# A helical minibinder against a TetR-type protein

A glycine sits on one helix of the target site, leaving a patch with no side chain between neighboring leucines and charged residues. The target is an HTH tetR-type domain-containing protein from Mycobacteriales, and the binder is an 80-residue minibinder that meets it with two helices. All structures and binding effects described here are computed predictions, not experimental results.

Target sequence: MSALPPNKHQEKSLRTRTLLLDAAIESLAEVGYAGASIADITARAGVTRGAQLHQFHTRGELFAQAIGHLTDRQREAMLRKAKAMPDGTSAGAVLVELVTATFSGKLGRAAVELYVGIANDAALRREMLRVQHELTVELLDRCAGLIDPAITGERLESTFWLTINLVRGATLDEMVGRDRVRRKQVLADWTALAEIALR

Starting design: MSKLVRSLSERINRAVRELIEKKRAADRGGDEARRLYKRRREWLEILLGRLERRYARETDPVDRAVLKALIEAVRAALAA

Co-folded model of the target and the binder:
Amino acid sequence: MSALPPNKHQEKSLRTRTLLLDAAIESLAEVGYAGASIADITARAGVTRGAQLHQFHTRGELFAQAIGHLTDRQREAMLRKAKAMPDGTSAGAVLVELVTATFSGKLGRAAVELYVGIANDAALRREMLRVQHELTVELLDRCAGLIDPAITGERLESTFWLTINLVRGATLDEMVGRDRVRRKQVLADWTALAEIALR
Amino acid sequence: MSKLVRSLSERINRAVRELIEKKRAADRGGDEARRLYKRRREWLEILLGRLERRYARETDPVDRAVLKALIEAVRAALAA
């Protein structure tokens, strides 16, 4: 403990918590739920075991907190992509780009692994479903805000939900295989079809 | 006023109302409510930038007046 103001102690604790939760996301994505041990997560976070134990007593407690943290990171990725989206980006590309930023890659793999890991805990599963559904509804609103305002209604919603399912399916395929060429082709093909569906 | 600007106006007014609602919840307290408000602010800032760029390109006087009013409403909501 240093001579720093009391608020600095609270900031250090929050930073340690954030480091551990980010490390949990990385571990989930890289080695899966079964491989994501407390030791691996603590090492990835760069914190001591004492600091880790101060934040979370059990692996289960850590992953219970990871539900909200993962969803927050997905929202951040969504907003970062939205901010970078050029004004003239086509509606199909907006859908595919924002959905991909939110539900594929490291964050998408971590979400799948976390779902599997908590599948037998009804309360955690229900919480995960709730926050992920809220994220998906928000994502639709963000897509609508970046495309031609005349594109609305059931056609937008149907194309959006098809995009969600496609990207989630592509994430699962990536996790069980290495066919990245096919994945790129599928996403490109869907972008073209989505453009047609949104005319 | 063009159909496009009318549709945009409806979207922006809804986003402003939602920001105000999130601010009220954040003022009542709670870390979740404050985070939701902060994220909604970030979204409205993105929309503001797009409105400002649209206004810069718009030549129709009626549409320009509507866009200016929307920009002012968004700025006022963000300043509150």

Each candidate is made from the working design, the best so far, and compared with it.

## The center of the interface and its borders

The first candidate is R11Q + W43Y. Arg11, on binder helix 1, hydrogen-bonds to the backbone of target Ala144 and rests against Ala144 and Pro149. Trp43, on binder helix 2, covers target Leu79, Arg142, Gly145 and Leu146. The candidate is predicted to bind far more weakly, with no reliable bound arrangement. Both side chains shrink, but their effects cannot be separated.

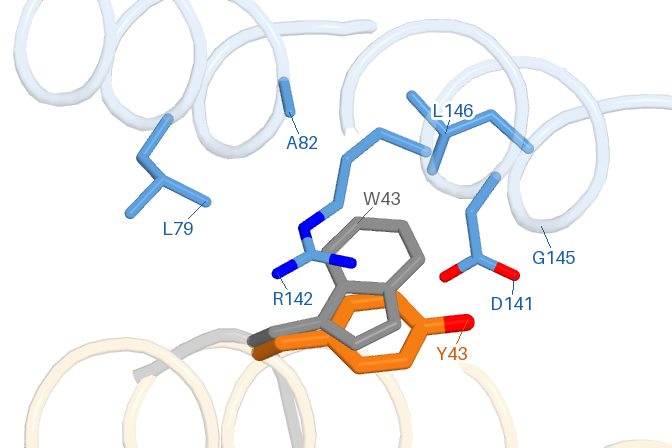
W43Y laid onto the earlier design's pose near target Leu79, Arg142, Gly145 and Leu146, with the old side chain gray, the new one orange and target residues blue. Each close-up shows one of several predicted models, with close polar atoms joined by dashes; the text follows the consensus of the predictions, so the two can differ.

R11V + W43E replaces the same two binder residues, which flank target Gly145. This pair is also expected to hurt greatly, and the binder's placement becomes uncertain. A carboxylate among leucines and the short reach of valine are both plausible costs.

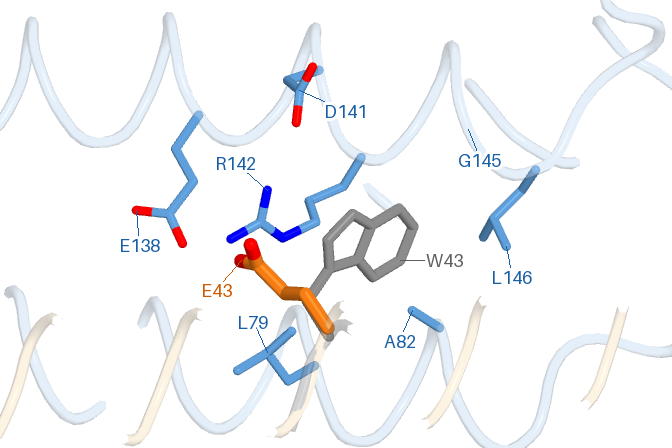
W43E laid onto the earlier design's pose near target Leu79, Asp141, Arg142 and Leu146.

I46E changes a binder isoleucine that lies against target Ala82 and Lys83. Predicted binding is much weaker, and no dependable complex emerges. Glutamate could in principle pair with the lysine, but partly burying its charge probably costs more than that would return.

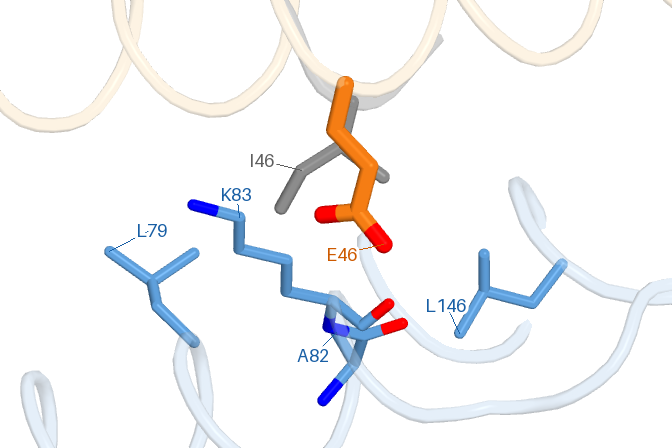
I46E laid onto the earlier design's pose beside target Ala82 and Lys83.

E42Y puts a ring where the binder's glutamate only grazes target Leu79. The candidate is predicted to bind far more weakly and has no well-defined placement. So slight an original contact does not explain the loss.

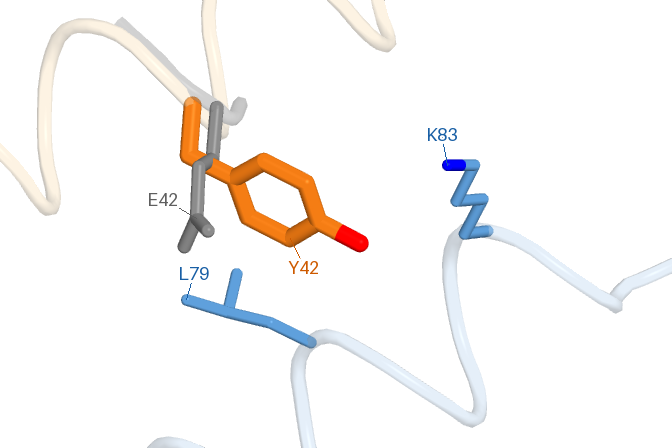
E42Y with target Leu79 and Lys83.

V5L + I46L alters binder Val5, which has no consistent target contact, and Ile46, beside target Ala82 and Lys83. Together the edits are expected to hurt severely, leaving the complex unresolved. Position 46 may need isoleucine's branching, or Leu5 may disturb the binder's own packing.

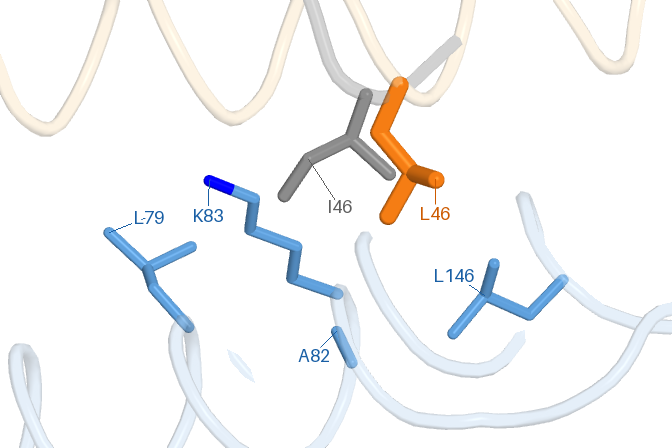
I46L among target Leu79, Ala82, Lys83 and Leu146.

In S7Y + R57Y, the binder's serine starts against target Pro149, while its arginine has no regular partner on the target. Much weaker binding is predicted, again without a trustworthy arrangement. A ring at position 7 might crowd the proline, although neither edit is tested alone.

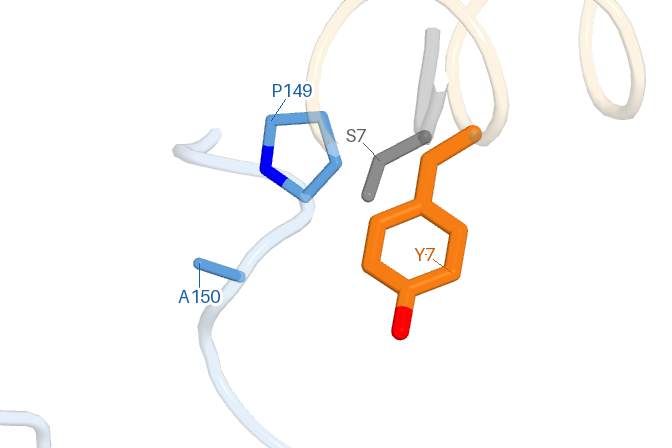
S7Y beside target Pro149 and Ala150.

## Along the target helix bearing Gly145

L47I reshapes a binder side chain that just brushes target Gly145. Predicted binding is about the same, so the starting design remains the working design. Isoleucine makes an equally marginal contact, which may explain the tolerance, though binder Trp43 loses touch with target Leu79.

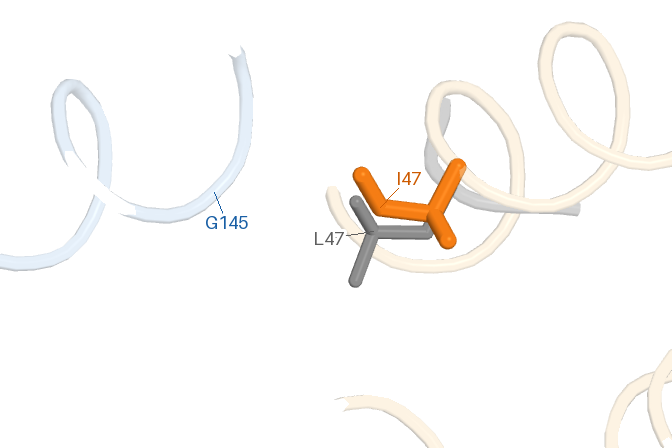
L47I opposite target Gly145.

R11Y replaces the binder arginine that reaches target Ala144 and Pro149. This candidate is predicted to bind more tightly and becomes the working design. Tyr11 hydrogen-bonds to both the backbone and side chain of target Asp141 and lies across Asp141, Ala144 and Gly145. The small alanine and glycine probably let the ring settle close to the helix while its hydroxyl finds polar partners. Binder Trp43 again loses its contact with target Leu79.

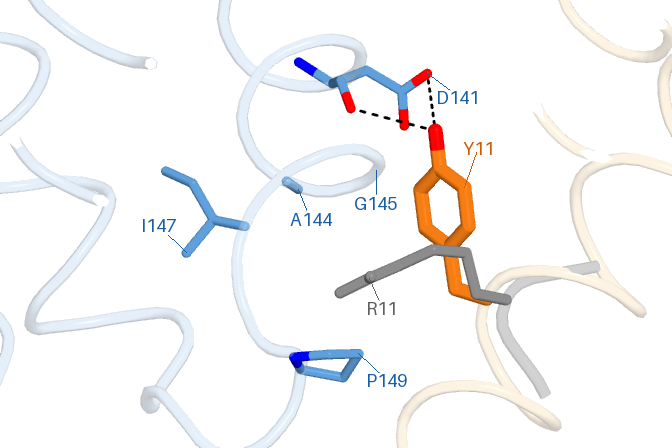
R11Y with target Asp141, Ala144, Gly145 and Pro149.

W43Y now comes alone, replacing the binder tryptophan over target Arg142, Gly145 and Leu146. It is expected to hurt greatly, and the binder finds no reliable position. In this design, the interface appears to depend on the broad surface of the indole ring.

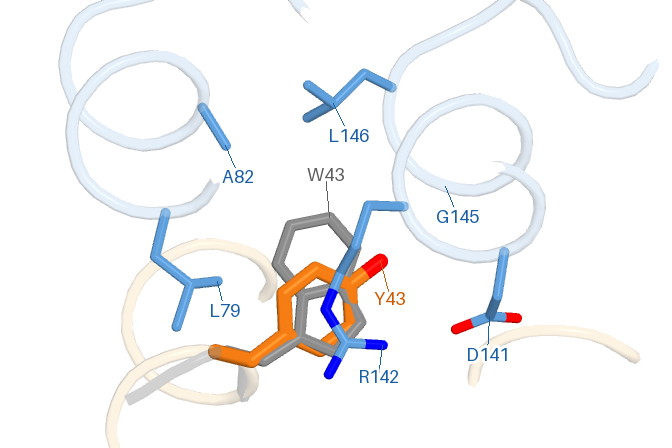
W43Y laid onto the earlier design's pose over target Arg142, Gly145 and Leu146.

R40Q removes a positive charge on the binder close to target Arg142. The edit is expected to help, and it joins Tyr11 in the working design. Gln40 makes only a glancing contact with that arginine, so relief of charge repulsion is the likely benefit.

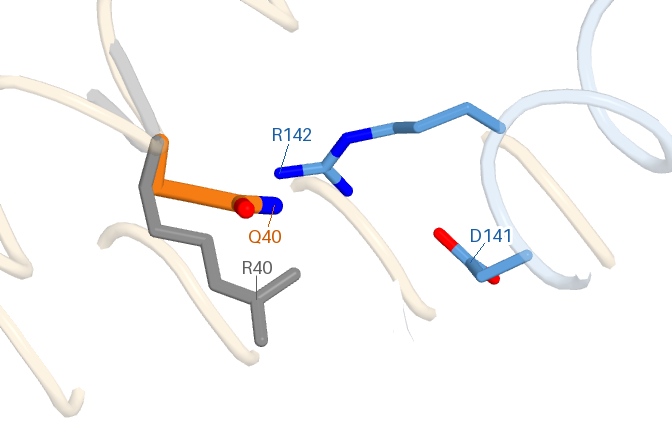
R40Q near target Asp141 and Arg142.

Y11Q exchanges the binder ring on target Asp141, Ala144 and Gly145 for an amide. The candidate is predicted to bind more weakly, so tyrosine stays. Gln11 hydrogen-bonds to the backbone of target Ala144 and touches Pro149, much as arginine does, while binder Glu18 comes near the like-charged target Asp141. Losing the ring's packing and its bonds to Asp141 probably accounts for the decline.

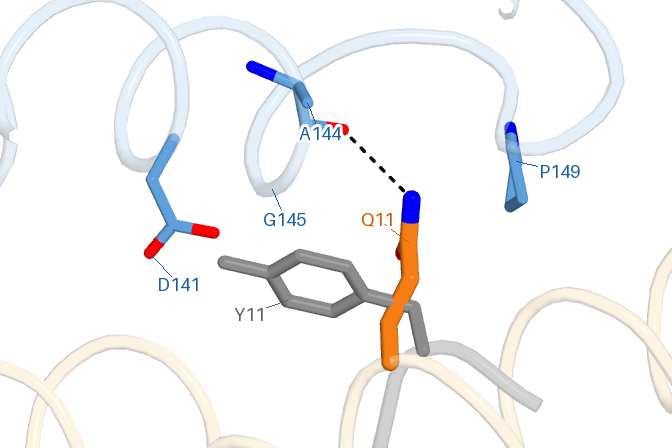
Y11Q with target Asp141, Ala144, Gly145 and Pro149.

## The target's loops and its Arg75 helix

L4Y + R39Y changes both binder helices. Leu4 rests on target Asp148 and Pro149, and binder Arg39 lies against target Arg75 despite their shared charge. The pair is predicted to bind more tightly, and both edits enter the working design. Tyr4 keeps the loop contacts, while Tyr39 spreads over target Asp72, Arg75, Glu76 and Leu79 and hydrogen-bonds to Glu76. Trading repulsion for packing is a plausible reason, but the gain cannot be assigned to either edit.

Elsewhere, binder Arg50 loses its hydrogen bond to the backbone of target Met85. Binder Glu18, Lys22 and Glu32 also approach like charges on target Asp141, Arg142 and Glu127, respectively.

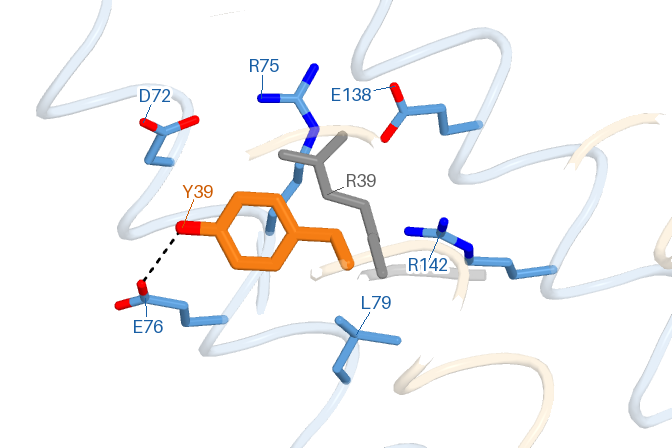
R39Y with target Asp72, Arg75, Glu76 and Leu79.

Y4F + R53N removes the hydroxyl from the binder ring on target Asp148 and Pro149 and replaces the binder arginine salt-bridged to target Asp87. Little change in binding is predicted, and neither edit is kept. Phe4 retains both contacts and Asn53 hydrogen-bonds to Asp87. Binder Arg50 also touches Asp87 and regains its bond to target Met85, perhaps offsetting the lost salt bridge.

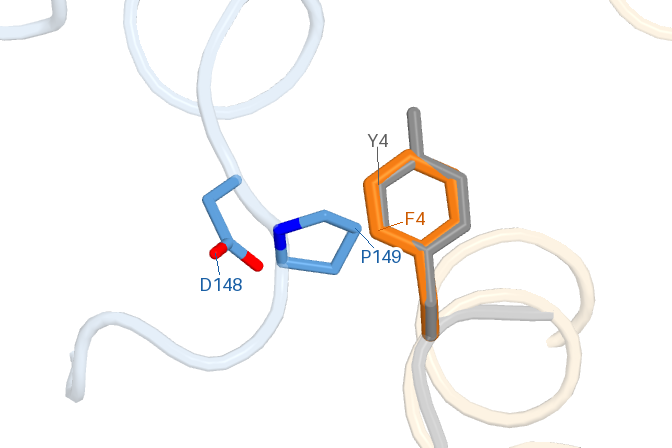
Y4F beside target Asp148 and Pro149.

Y4E puts an acid in place of the same binder ring on target Asp148 and Pro149. The expected effect is roughly neutral, and the working design stands. Glu4 touches only the proline, suggesting that this position does not require an aromatic residue.

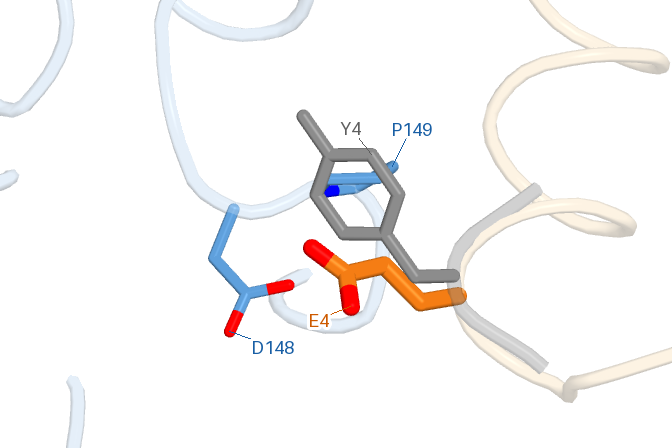
Y4E beside target Asp148 and Pro149.

## Around target Leu79

Y39T + W43I replaces two binder rings. Tyr39 contacts target Asp72, Arg75, Glu76 and Leu79, while Trp43 now meets target Leu79, Arg142 and Leu146. The candidate is predicted to bind far more weakly, and its bound geometry is uncertain. Two short, beta-branched side chains probably cannot cover the same surface, and they may also destabilize the helix.

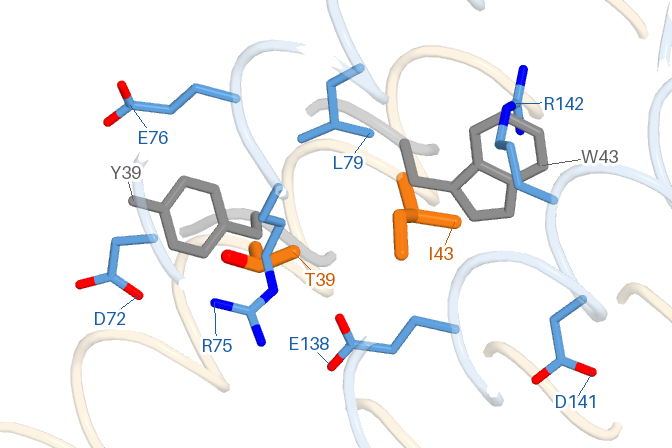
Y39T + W43I with target Asp72, Arg75, Glu76, Leu79 and Arg142.

R35S + W43Y changes the binder arginine salt-bridged to target Asp72 and the tryptophan on target Leu79, Arg142 and Leu146. Predicted binding holds about level, and the edits are not carried forward. Ser35 hydrogen-bonds to Asp72, and Tyr43 keeps Leu79 and Arg142. On binder helix 1, Ser7 gains target Ala150, and Tyr11 trades target Ala144 for Pro149. The cost of W43Y therefore seems to depend on context. Tyr4, Tyr39 and Gln40 may now support the binder enough to permit a smaller ring, or Ser35 may compensate.

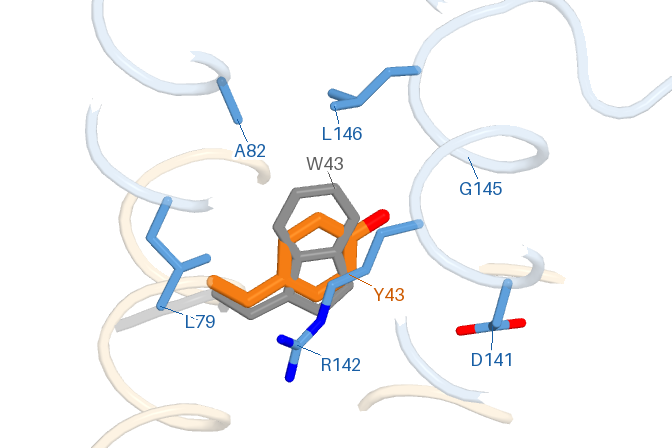
W43Y with target Leu79, Arg142, Gly145 and Leu146.

Y39A removes the binder ring that spans target Asp72, Arg75, Glu76 and Leu79. The candidate is predicted to bind about as tightly, and the working design keeps its tyrosine. Ala39 touches only Arg75. The ring's extra contacts thus appear dispensable, and any benefit at position 39 may come mostly from removing arginine's charge.

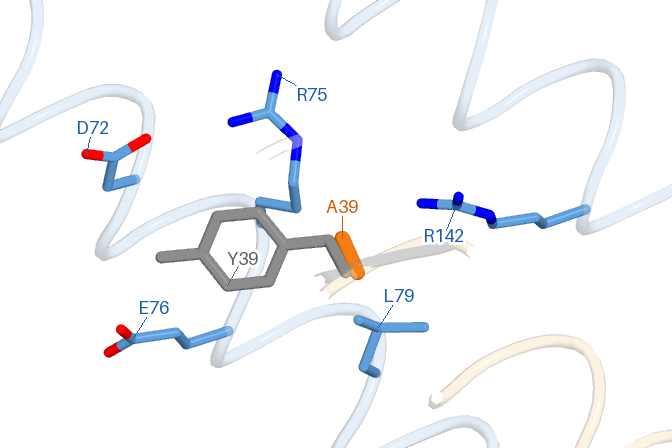
Y39A with target Asp72, Arg75, Glu76 and Leu79.

## The whole interface

The best design carries L4Y + R11Y + R39Y + R40Q and is predicted to bind far more tightly than the start. Its interface is modelled with confidence, and in this complex binder Gln40 hydrogen-bonds to target Arg142.

Final design: MSKYVRSLSEYINRAVRELIEKKRAADRGGDEARRLYKYQREWLEILLGRLERRYARETDPVDRAVLKALIEAVRAALAA

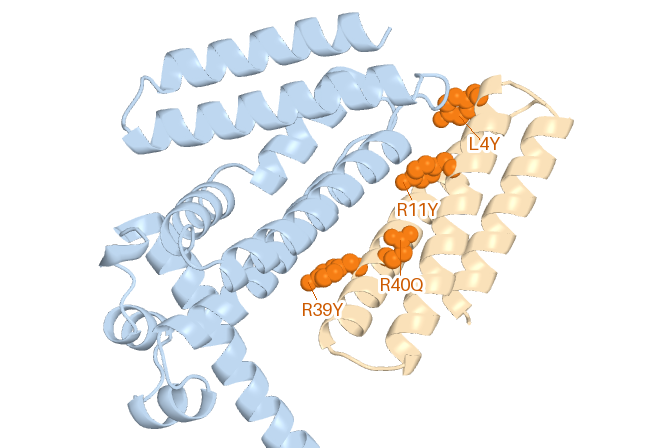
The final complex, with the target pale blue, the binder pale orange and side chains that differ from the start as orange spheres.

The predictions favor a binder centered on three side chains. Position 11 suits a tyrosine that lies over target Ala144 and Gly145 and bonds to Asp141. Position 43 suits a large aromatic against target Leu79, Arg142 and Leu146, with tryptophan the safest choice and tyrosine tolerated in only one setting. Position 46 is best left as isoleucine against target Ala82 and Lys83.

Around this center, the predictions favor neutral residues at binder positions 39 and 40, opposite target Arg75 and Arg142. Binder Arg50 ties into target Asp87 and Leu146, though it is never varied. Position 4 is permissive, and positions 35 and 53 accept smaller hydrogen-bonding residues in the combinations tried. The choices to avoid are arginine at 40 and probably 39, glutamine at 11, glutamate at 46 and tyrosine at 42. Paired edits also cast doubt on a bulky residue at 7 and a nonaromatic one at 43.